# Minibinder variants against a Streptomycetaceae HEAT repeat protein

The site on this HEAT repeat domain-containing protein from Streptomycetaceae posed a mixed chemical problem. Its helices carried many acidic side chains among small nonpolar and aromatic ones, so a binder had to cover hydrophobic surface without stranding charges away from water. All structures and binding outcomes here were computed predictions, not measurements.

Target sequence: MHHGHQEDELLSALRYAQSTSWAVRAAAGRRLAAWPEHAEALPALHRLLLDERDTGVTQETAEALLKRQDLPGLRAVLRALSQAESVDNSDHLDAEVSCDPRWSTDDGAAQLIAQLSVLARDGDPGVRSEALHFLGSTPAQYDARPAD

Starting 87-residue minibinder: MEPLETILQRAQPFPELLEEFDQLLNELWAEMRAKIDAVIAEGKSDAISLGQKREQYQALKQELYNGLDEIKEEIGAKLDAAEAEAS

The two are predicted to dock like this:
């Protein structure tokens, strides 16, 4: 049975997620992003995405989840965005998705559009709404690609 | 390069280094937060295109990561020295 190392790493990250240091909370968010569907990690990630003290924590946690380039990571970010109550959190979460480097290449944009299309039919109405929001801005994303 | 939480743990026995570490991290974020907020505001007001916002946002994130690496290197070297003296 080899449960101890991953469980210890998870427990350590959960403890650091409550640090008074923004950089330590942000580092915890990056670590917890390895477990975006774990029963204890997911609520912690949600709190970090909506960190009340520093949007640096929000930014770093969201980036780590998006760098997974998968549905669970994107879903966690969209869910948090749908529940953001401050302009700071909403603006930074929106920026993380809209400024994702995948938009800058045809392959990356196609992947992200495919993932958003799946999430537009997600069971959570907030996730669906945010996915549809980013899908609706797809023409602006293409028009905004860097000029040569 | 070590994770930030590892450097924080190593700094615990050395209060002056811990204080320096925290101060450097907070100063970096305050500077970067101001720049990032400005780019977001420009995007919201249509002063820059979405593509320009994306490029500028990602450039600022790279600047943040470079600054974090510099802080980790500086504090890490001081921790190496302090730990060697204590052992």
């Amino acid at each position: 049975m080899h449960h101890g190392h991953q469980e210890d790493e998870l427990l350590s990250a959960l403890r650091y997620a409550q640090s008074t240091s923004w950089a330590v909370r942000a580092a915890a968010g990056r670590r917890l992003a390895a477990w975006p569907e774990h029963a204890e990690a997911l609520p912690a990630l949600h709190r970090l995405l909506l960190d009340e003290r520093d949007t640096g924590v929000t930014q770093e946690t969201a980036e780590a989840l998006l760098k997974r380039q998968d549905l669970p990571g994107l879903r966690a970010v969209l869910r948090a965005l749908s529940q953001a109550e401050s302009v700071d959190n909403s603006d930074h979460l929106d920026a993380e998705v809209s400024c994702d480097p995948r938009w800058s290449t045809d392959d990356g944009a196609a992947q992200l559009i495919a993932q958003l299309s799946v999430l537009a039919r997600d069971g959570d109405p907030g996730v669906r709404s945010e996915a549809l929001h980013f899908l609706g801005s797809t023409p602006a994303q293409y028009d905004a690609r860097p000029a040569d | 390069m070590e994770p930030l939480e590892t450097i924080l743990q190593r700094a615990q026995p050395f209060p002056e280094l811990l204080e320096e570490f925290d101060q450097l991290l907070n100063e970096l974020w305050a500077e970067m937060r101001a720049k990032i907020d400005a780019v977001i505001a420009e995007g919201k007001s249509d002063a820059i295109s979405l593509g320009q916002k994306r490029e500028q946002y990602q450039a600022l994130k790279q600047e943040l990561y470079n600054g974090l690496d510099e802080i980790k290197e500086e504090i890490g070297a001081k921790l190496d020295a302090a730990e060697a003296e204590a052992s």

Each mutant was built on the working design, the best so far, and compared with it. Edited positions always belong to the binder.

## Arg33Glu

Arg33, in binder helix 2, hydrogen-bonded to target Thr55 and formed a salt bridge with target Asp88. With its charge reversed, predicted binding held. Glu33 kept only the hydrogen bond, while binder Tyr65 gained one to target Arg30. The salt bridge seemed dispensable in this setting.

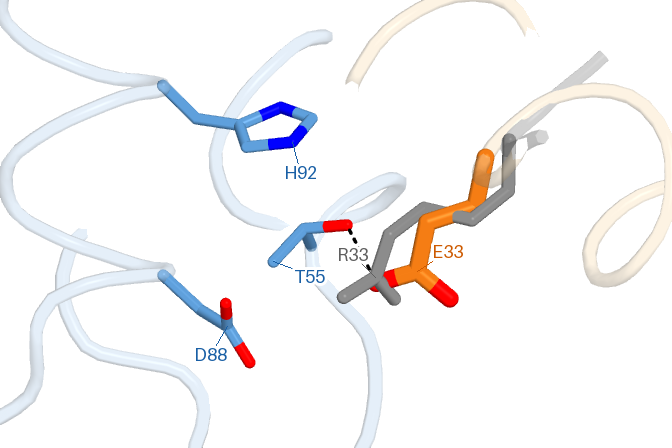
Arg33Glu beside target Thr55, Asp88 and His92, with the old side chain gray, the new one orange and target residues blue. These views use one predicted model apiece and draw its polar contacts as dashes; some don't hold up in repeat predictions, and the text doesn't count them.

## Lys53Met

Lys53, in binder helix 3, rested against target Cys99. Modelled binding after Lys53Met remained comparable. Methionine touched target Ala95 as well as Cys99, but removing the charge and extending the nonpolar contact apparently counted for little.

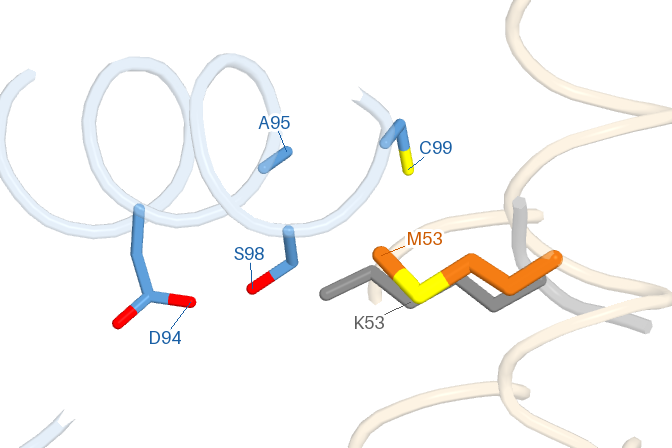
Lys53Met near target Ala95 and Cys99.

## Lys53Tyr

The same lysine beside target Cys99 next became tyrosine. Bearing Lys53Tyr, the binder was predicted to bind more strongly, and it became the working design. Tyr53 still touched only Cys99, so no new partner explained the gain. A broad, rigid ring may have covered the cysteine better than flexible lysine or methionine.

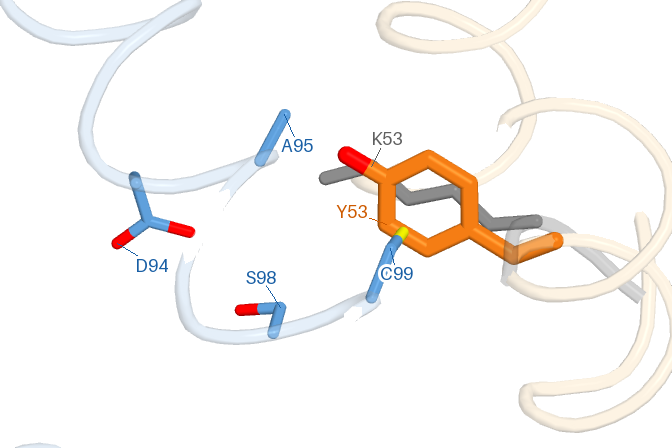
Lys53Tyr near target Ala95, Ser98 and Cys99.

## Gln9Ile/Lys44His

Gln9, in binder helix 1, hydrogen-bonded to target Tyr16, and Lys44, in helix 2, formed a salt bridge with target Asp91. As far as predicted binding went, the pair was neutral. Both new residues lay against the same partners without those polar bonds, while binder Trp29 gained a hydrogen bond to target Asp54 and contact with Gln59. Losses and gains may have balanced.

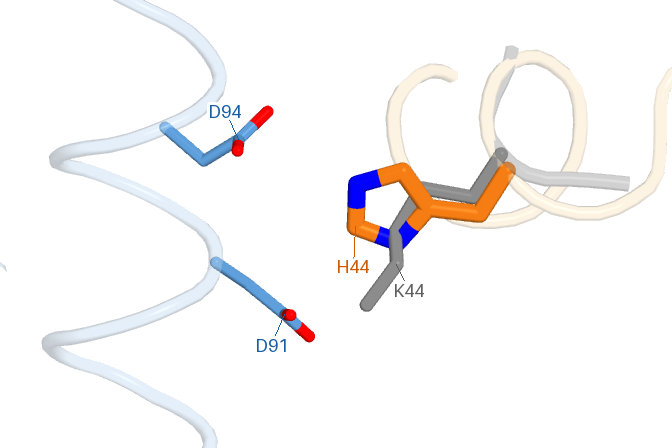
Lys44His near target Asp91 and Asp94.

## Trp29Ser/Tyr57Ser

Trp29, in binder helix 2, covered target Trp22, Asp54, Thr55 and Gly56. Tyr57, in helix 3, lay across target Ala95, Glu96 and Cys99 and hydrogen-bonded to Glu96. The two serines rendered the modelled binder far less sticky toward the target.

Ser29 touched Trp22 and hydrogen-bonded to Asp54, while Ser57 reached only Cys99. Binder Ile36 newly met target His92. Lost aromatic surface was the likely cause, though neither edit was tested alone.

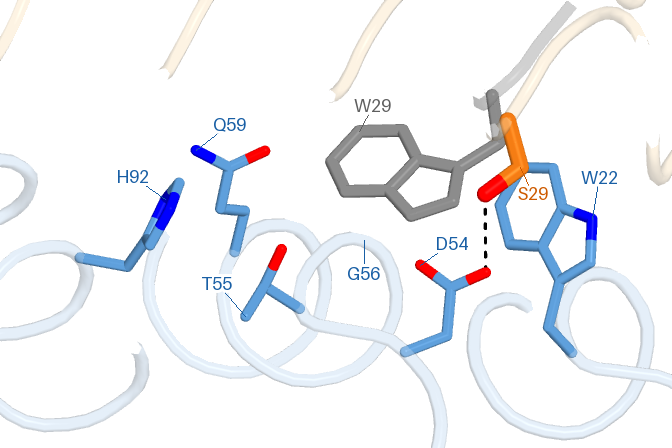
Trp29Ser among target Trp22, Asp54, Thr55 and Gly56.

## Asp37Asn/Lys61Glu

Asp37, in binder helix 2, hydrogen-bonded to target His92, and Lys61, in helix 3, formed salt bridges with target Glu63 and Glu96. The mutant was expected to bind about as avidly as the working design. Asn37 kept its bond, but Glu61 put negative charge near Glu96, and binder Tyr65 lost its hydrogen bond to target Glu60. The contacts did not explain this tolerance.

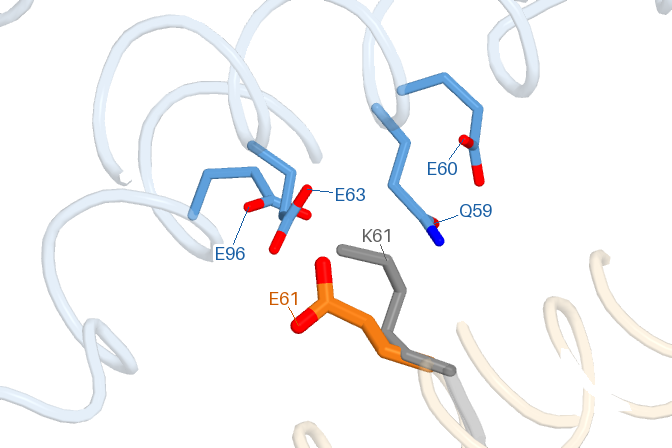
Lys61Glu near target Glu60, Glu63 and Glu96.

## Trp29Leu/Arg54Gly

Trp29 spanned the patch from target Trp22 to Gly56. Arg54, in binder helix 3, hydrogen-bonded to the backbone of target Ser98 and leaned on Cys99 and Trp103. With both replaced, predicted binding worsened.

Leu29 retained target Trp22 and Asp54 but lost Thr55 and Gly56, and Gly54 only grazed Cys99. Either loss of packing could have mattered, as could glycine's tendency to loosen a helix.

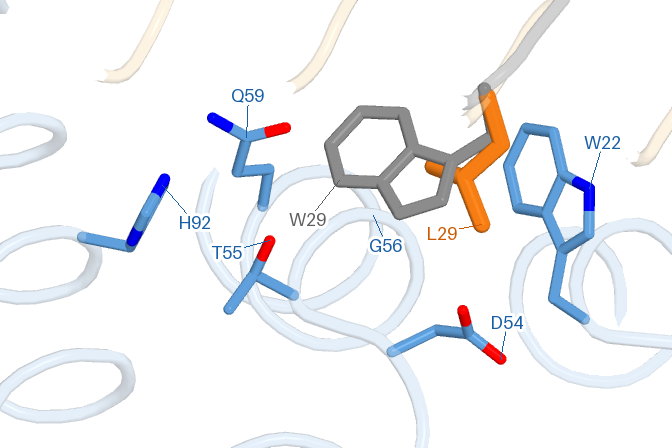
Trp29Leu among target Trp22, Asp54, Thr55 and Gly56.

## Leu4Pro/Ile36Leu

Leu4, in binder helix 1, touched target Ala23, while Ile36, in helix 2, skimmed target Gln59 and His92. Computed binding after these edits remained comparable. Pro4 met target Ala23, Val24 and Ala27, binder Leu8 lost Val24, and Leu36 stayed marginal. Proline was probably tolerated because a helix's first turn needs no backbone NH donor.

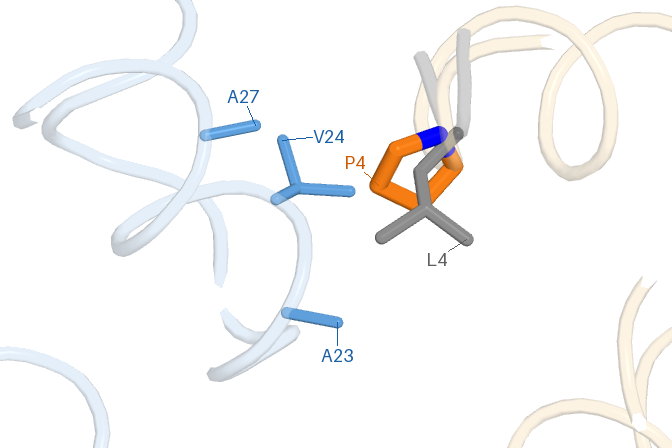
Leu4Pro near target Ala23, Val24 and Ala27.

## Tyr57Asn

Tyr57 covered target Ala95, Glu96 and Cys99, with a hydrogen bond to Glu96. Bearing asparagine there, the binder showed little change in predicted strength. Asn57 kept only Cys99, and binder Gln58 lost its bond to that cysteine's backbone. Compensation may have come from binder Lys61 settling against target Glu63 and binder Tyr65 hydrogen-bonding to target Arg30.

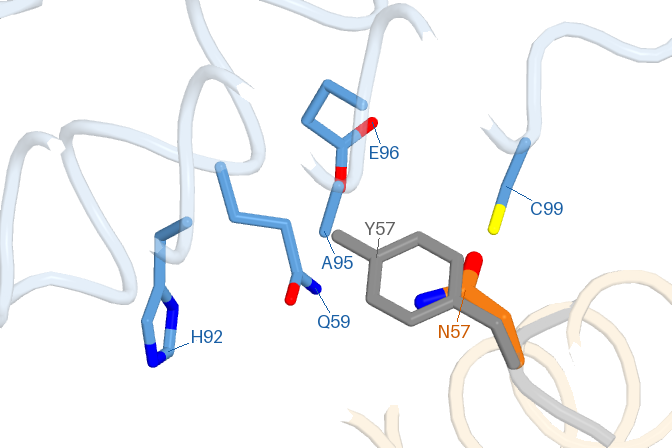
Tyr57Asn near target Ala95, Glu96 and Cys99.

## Tyr65His

Tyr65, in binder helix 3, lay against target Glu60 and hydrogen-bonded to it and to Glu63. For predicted binding, Tyr65His was beneficial, and it joined Lys53Tyr in the working design.

His65 kept only the Glu60 interactions, while binder Trp29 gained contact with target Gln59. A smaller ring may have let the helices seat better, and histidine can take up positive charge beside carboxylates, but both explanations remained inferences.

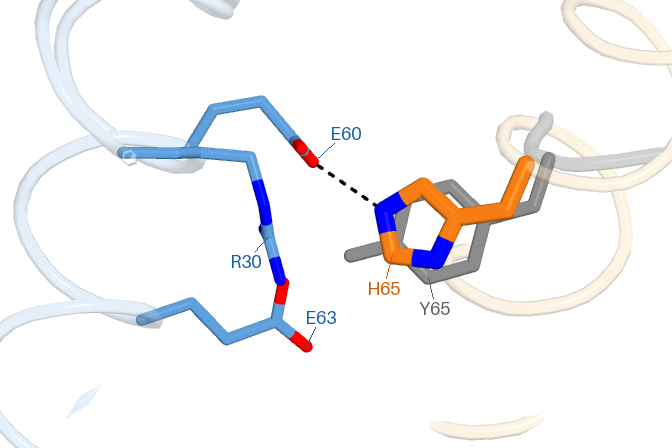
Tyr65His near target Arg30, Glu60 and Glu63.

## Arg33Asn/Tyr53Val

Arg33 paired with target Asp88, and Tyr53 covered target Cys99. The edits left the binder less sticky in the prediction. Asn33 traded the salt bridge for a hydrogen bond to target Thr55, and Val53 scarcely reached Cys99. Earlier single edits made loss of the tyrosine the likelier cause, although this mutant did not isolate it.

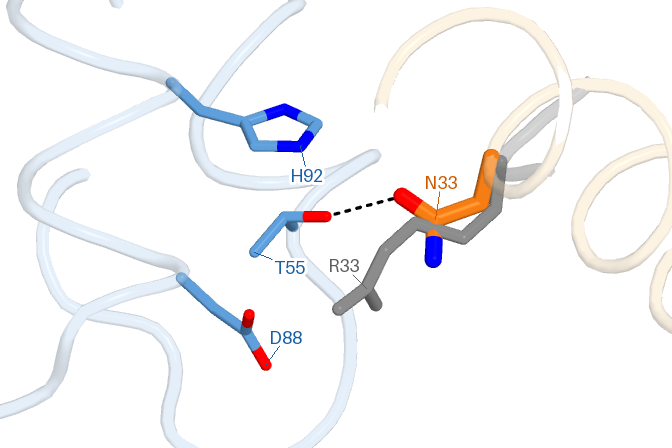
Arg33Asn near target Thr55, Asp88 and His92.

## Glu5Asp/Arg33Leu

Glu5, in binder helix 1, touched target Tyr16 and formed a salt bridge with target Arg31, as Arg33 did with target Asp88. The mutant was expected to bind less avidly than the working design.

Asp5 kept Arg31 but lost Tyr16, and Leu33 merely brushed target Thr55 and His92. Packing against target Gln59 passed from binder Trp29 to Ile36. Shorter reach at position 5, lost polarity at 33, or both may have been responsible.

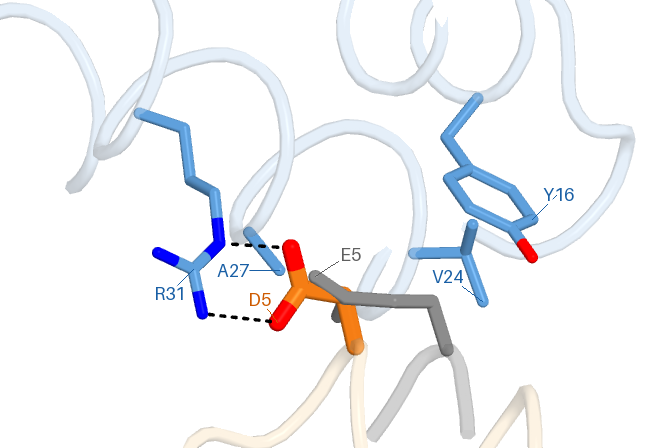
Glu5Asp near target Tyr16 and Arg31.

## Tyr57Met

Tyr57 now hydrogen-bonded to target Gln59 and Glu96 while covering Ala95, Glu96 and Cys99. With methionine in its place, predicted binding worsened. Met57 touched only Cys99, binder Trp29 lost Gln59, and binder Lys61 settled against target Glu63.

Asparagine had shed similar contacts without penalty, so lost packing alone was no explanation. Its polarity may have suited the acidic surroundings better, or the intervening Tyr65His edit may have mattered.

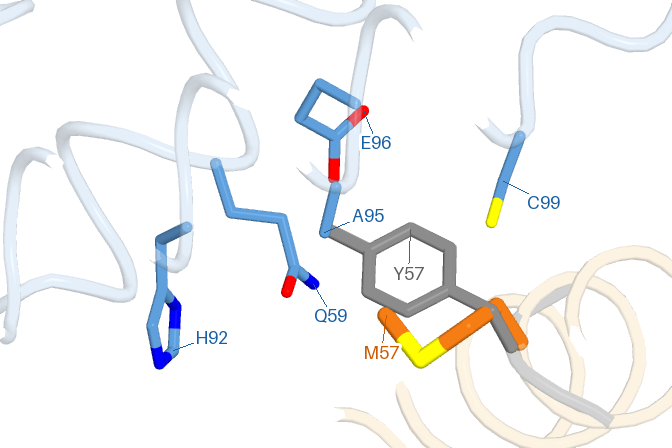
Tyr57Met near target Gln59, Ala95, Glu96 and Cys99.

## Leu50Trp

Leu50, in binder helix 3, had no consistent target partner. Modelled binding after Leu50Trp remained comparable. Trp50 reached target Trp103, Gln141 and Pro146 and hydrogen-bonded to the Ser98 backbone. Binder Arg54 lost its own bond to that backbone, so the new contacts may have amounted to an exchange.

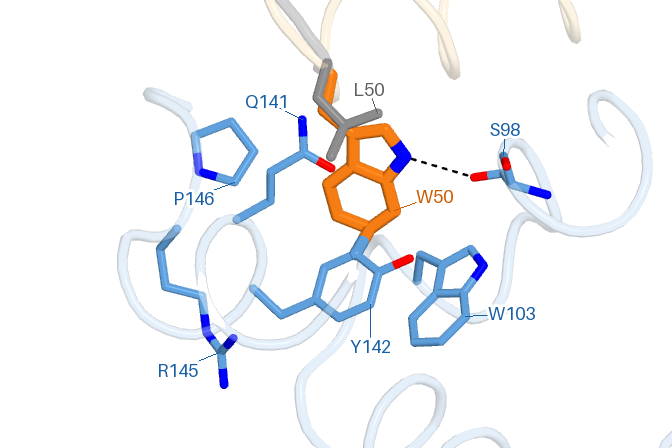
Leu50Trp near target Ser98, Trp103, Gln141 and Pro146.

## Leu4Phe

Leu4 sat against target Ala23. Bearing Leu4Phe, the binder was predicted to bind with essentially unchanged strength. The ring also touched only Ala23, suggesting that extra bulk found little more to cover.

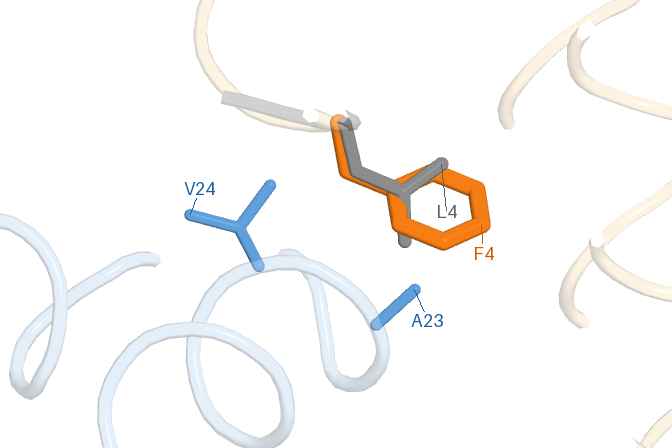
Leu4Phe near target Ala23 and Val24.

## Leu8Trp/Gln58Ala

Leu8, in binder helix 1, touched target Val24. Gln58, in helix 3, hydrogen-bonded to the backbone of target Cys99 and lay against target Pro101. In terms of predicted binding, the pair was beneficial, and both edits entered the working design.

Trp8 covered target Ser21 and Val24, binder Leu4 also gained Val24, and Ala58 made no lasting contact. Broader packing by helix 1 was a plausible reason, as was alanine's preference for helices, but neither edit could be credited alone.

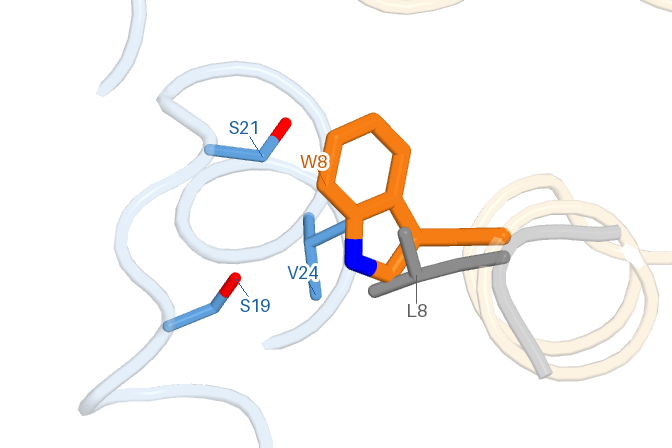
Leu8Trp near target Ser19, Ser21 and Val24.

## Tyr57Trp

Tyr57 still lay over target Ala95, Glu96 and Cys99, hydrogen-bonded to Glu96. The mutant was expected to bind much as the working design did. Trp57 kept that packing and added target Gln59 but lost the hydrogen bond. Binder Lys61 left Gln59, and binder Arg33 replaced Trp29 against target His92. Contacts seemed mainly to have been redistributed.

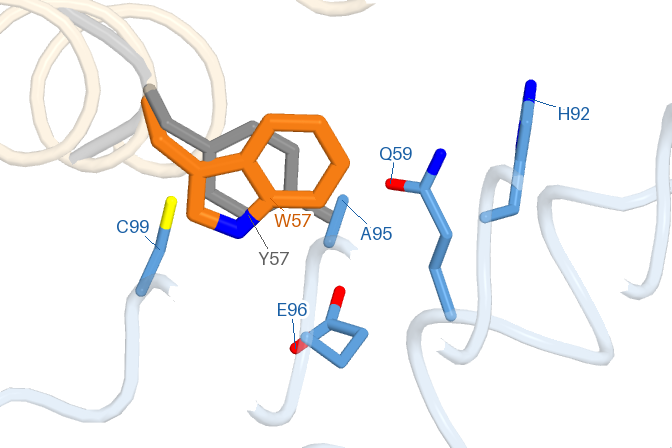
Tyr57Trp near target Gln59, Ala95, Glu96 and Cys99.

## Lys53Tyr/Tyr65His/Leu8Trp/Gln58Ala

The best design overall carried these four edits. It was predicted to bind far better than the start, with a confidently modelled interface.

Final sequence: MEPLETIWQRAQPFPELLEEFDQLLNELWAEMRAKIDAVIAEGKSDAISLGQYREQYAALKQELHNGLDEIKEEIGAKLDAAEAEAS

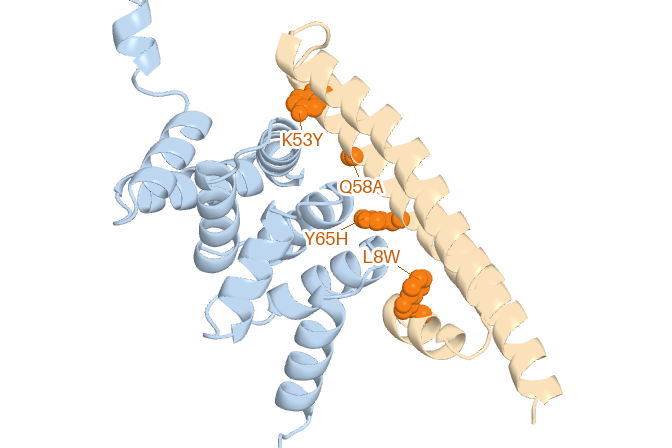
The final complex, with the target pale blue, the binder pale orange and side chains that differ from the start as orange spheres.

The predictions favored aromatic binder side chains spread over the target's small residues: Trp29 across the Trp22, Thr55 and Gly56 patch, Tyr53 on Cys99, and tyrosine or tryptophan at 57 over Ala95 and Cys99, though asparagine was tolerated there earlier. They also favored binder His65 beside target Glu60, and Trp8 over target Ser21 and Val24 when accompanied by Ala58. Around these, the final model retained binder Glu5 at target Arg31, Ile40 at target His92, and Arg54 at target Ser98 and Trp103.

Salt bridges from binder positions 33, 44 and 61 appeared replaceable, and extra bulk at 4 or 50 brought no predicted gain. The clearest single edit to avoid was Tyr57Met. The predictions also disfavored shrinking Trp29, Tyr53 or Arg54, and shortening Glu5 while making position 33 nonpolar, although that evidence came from paired edits.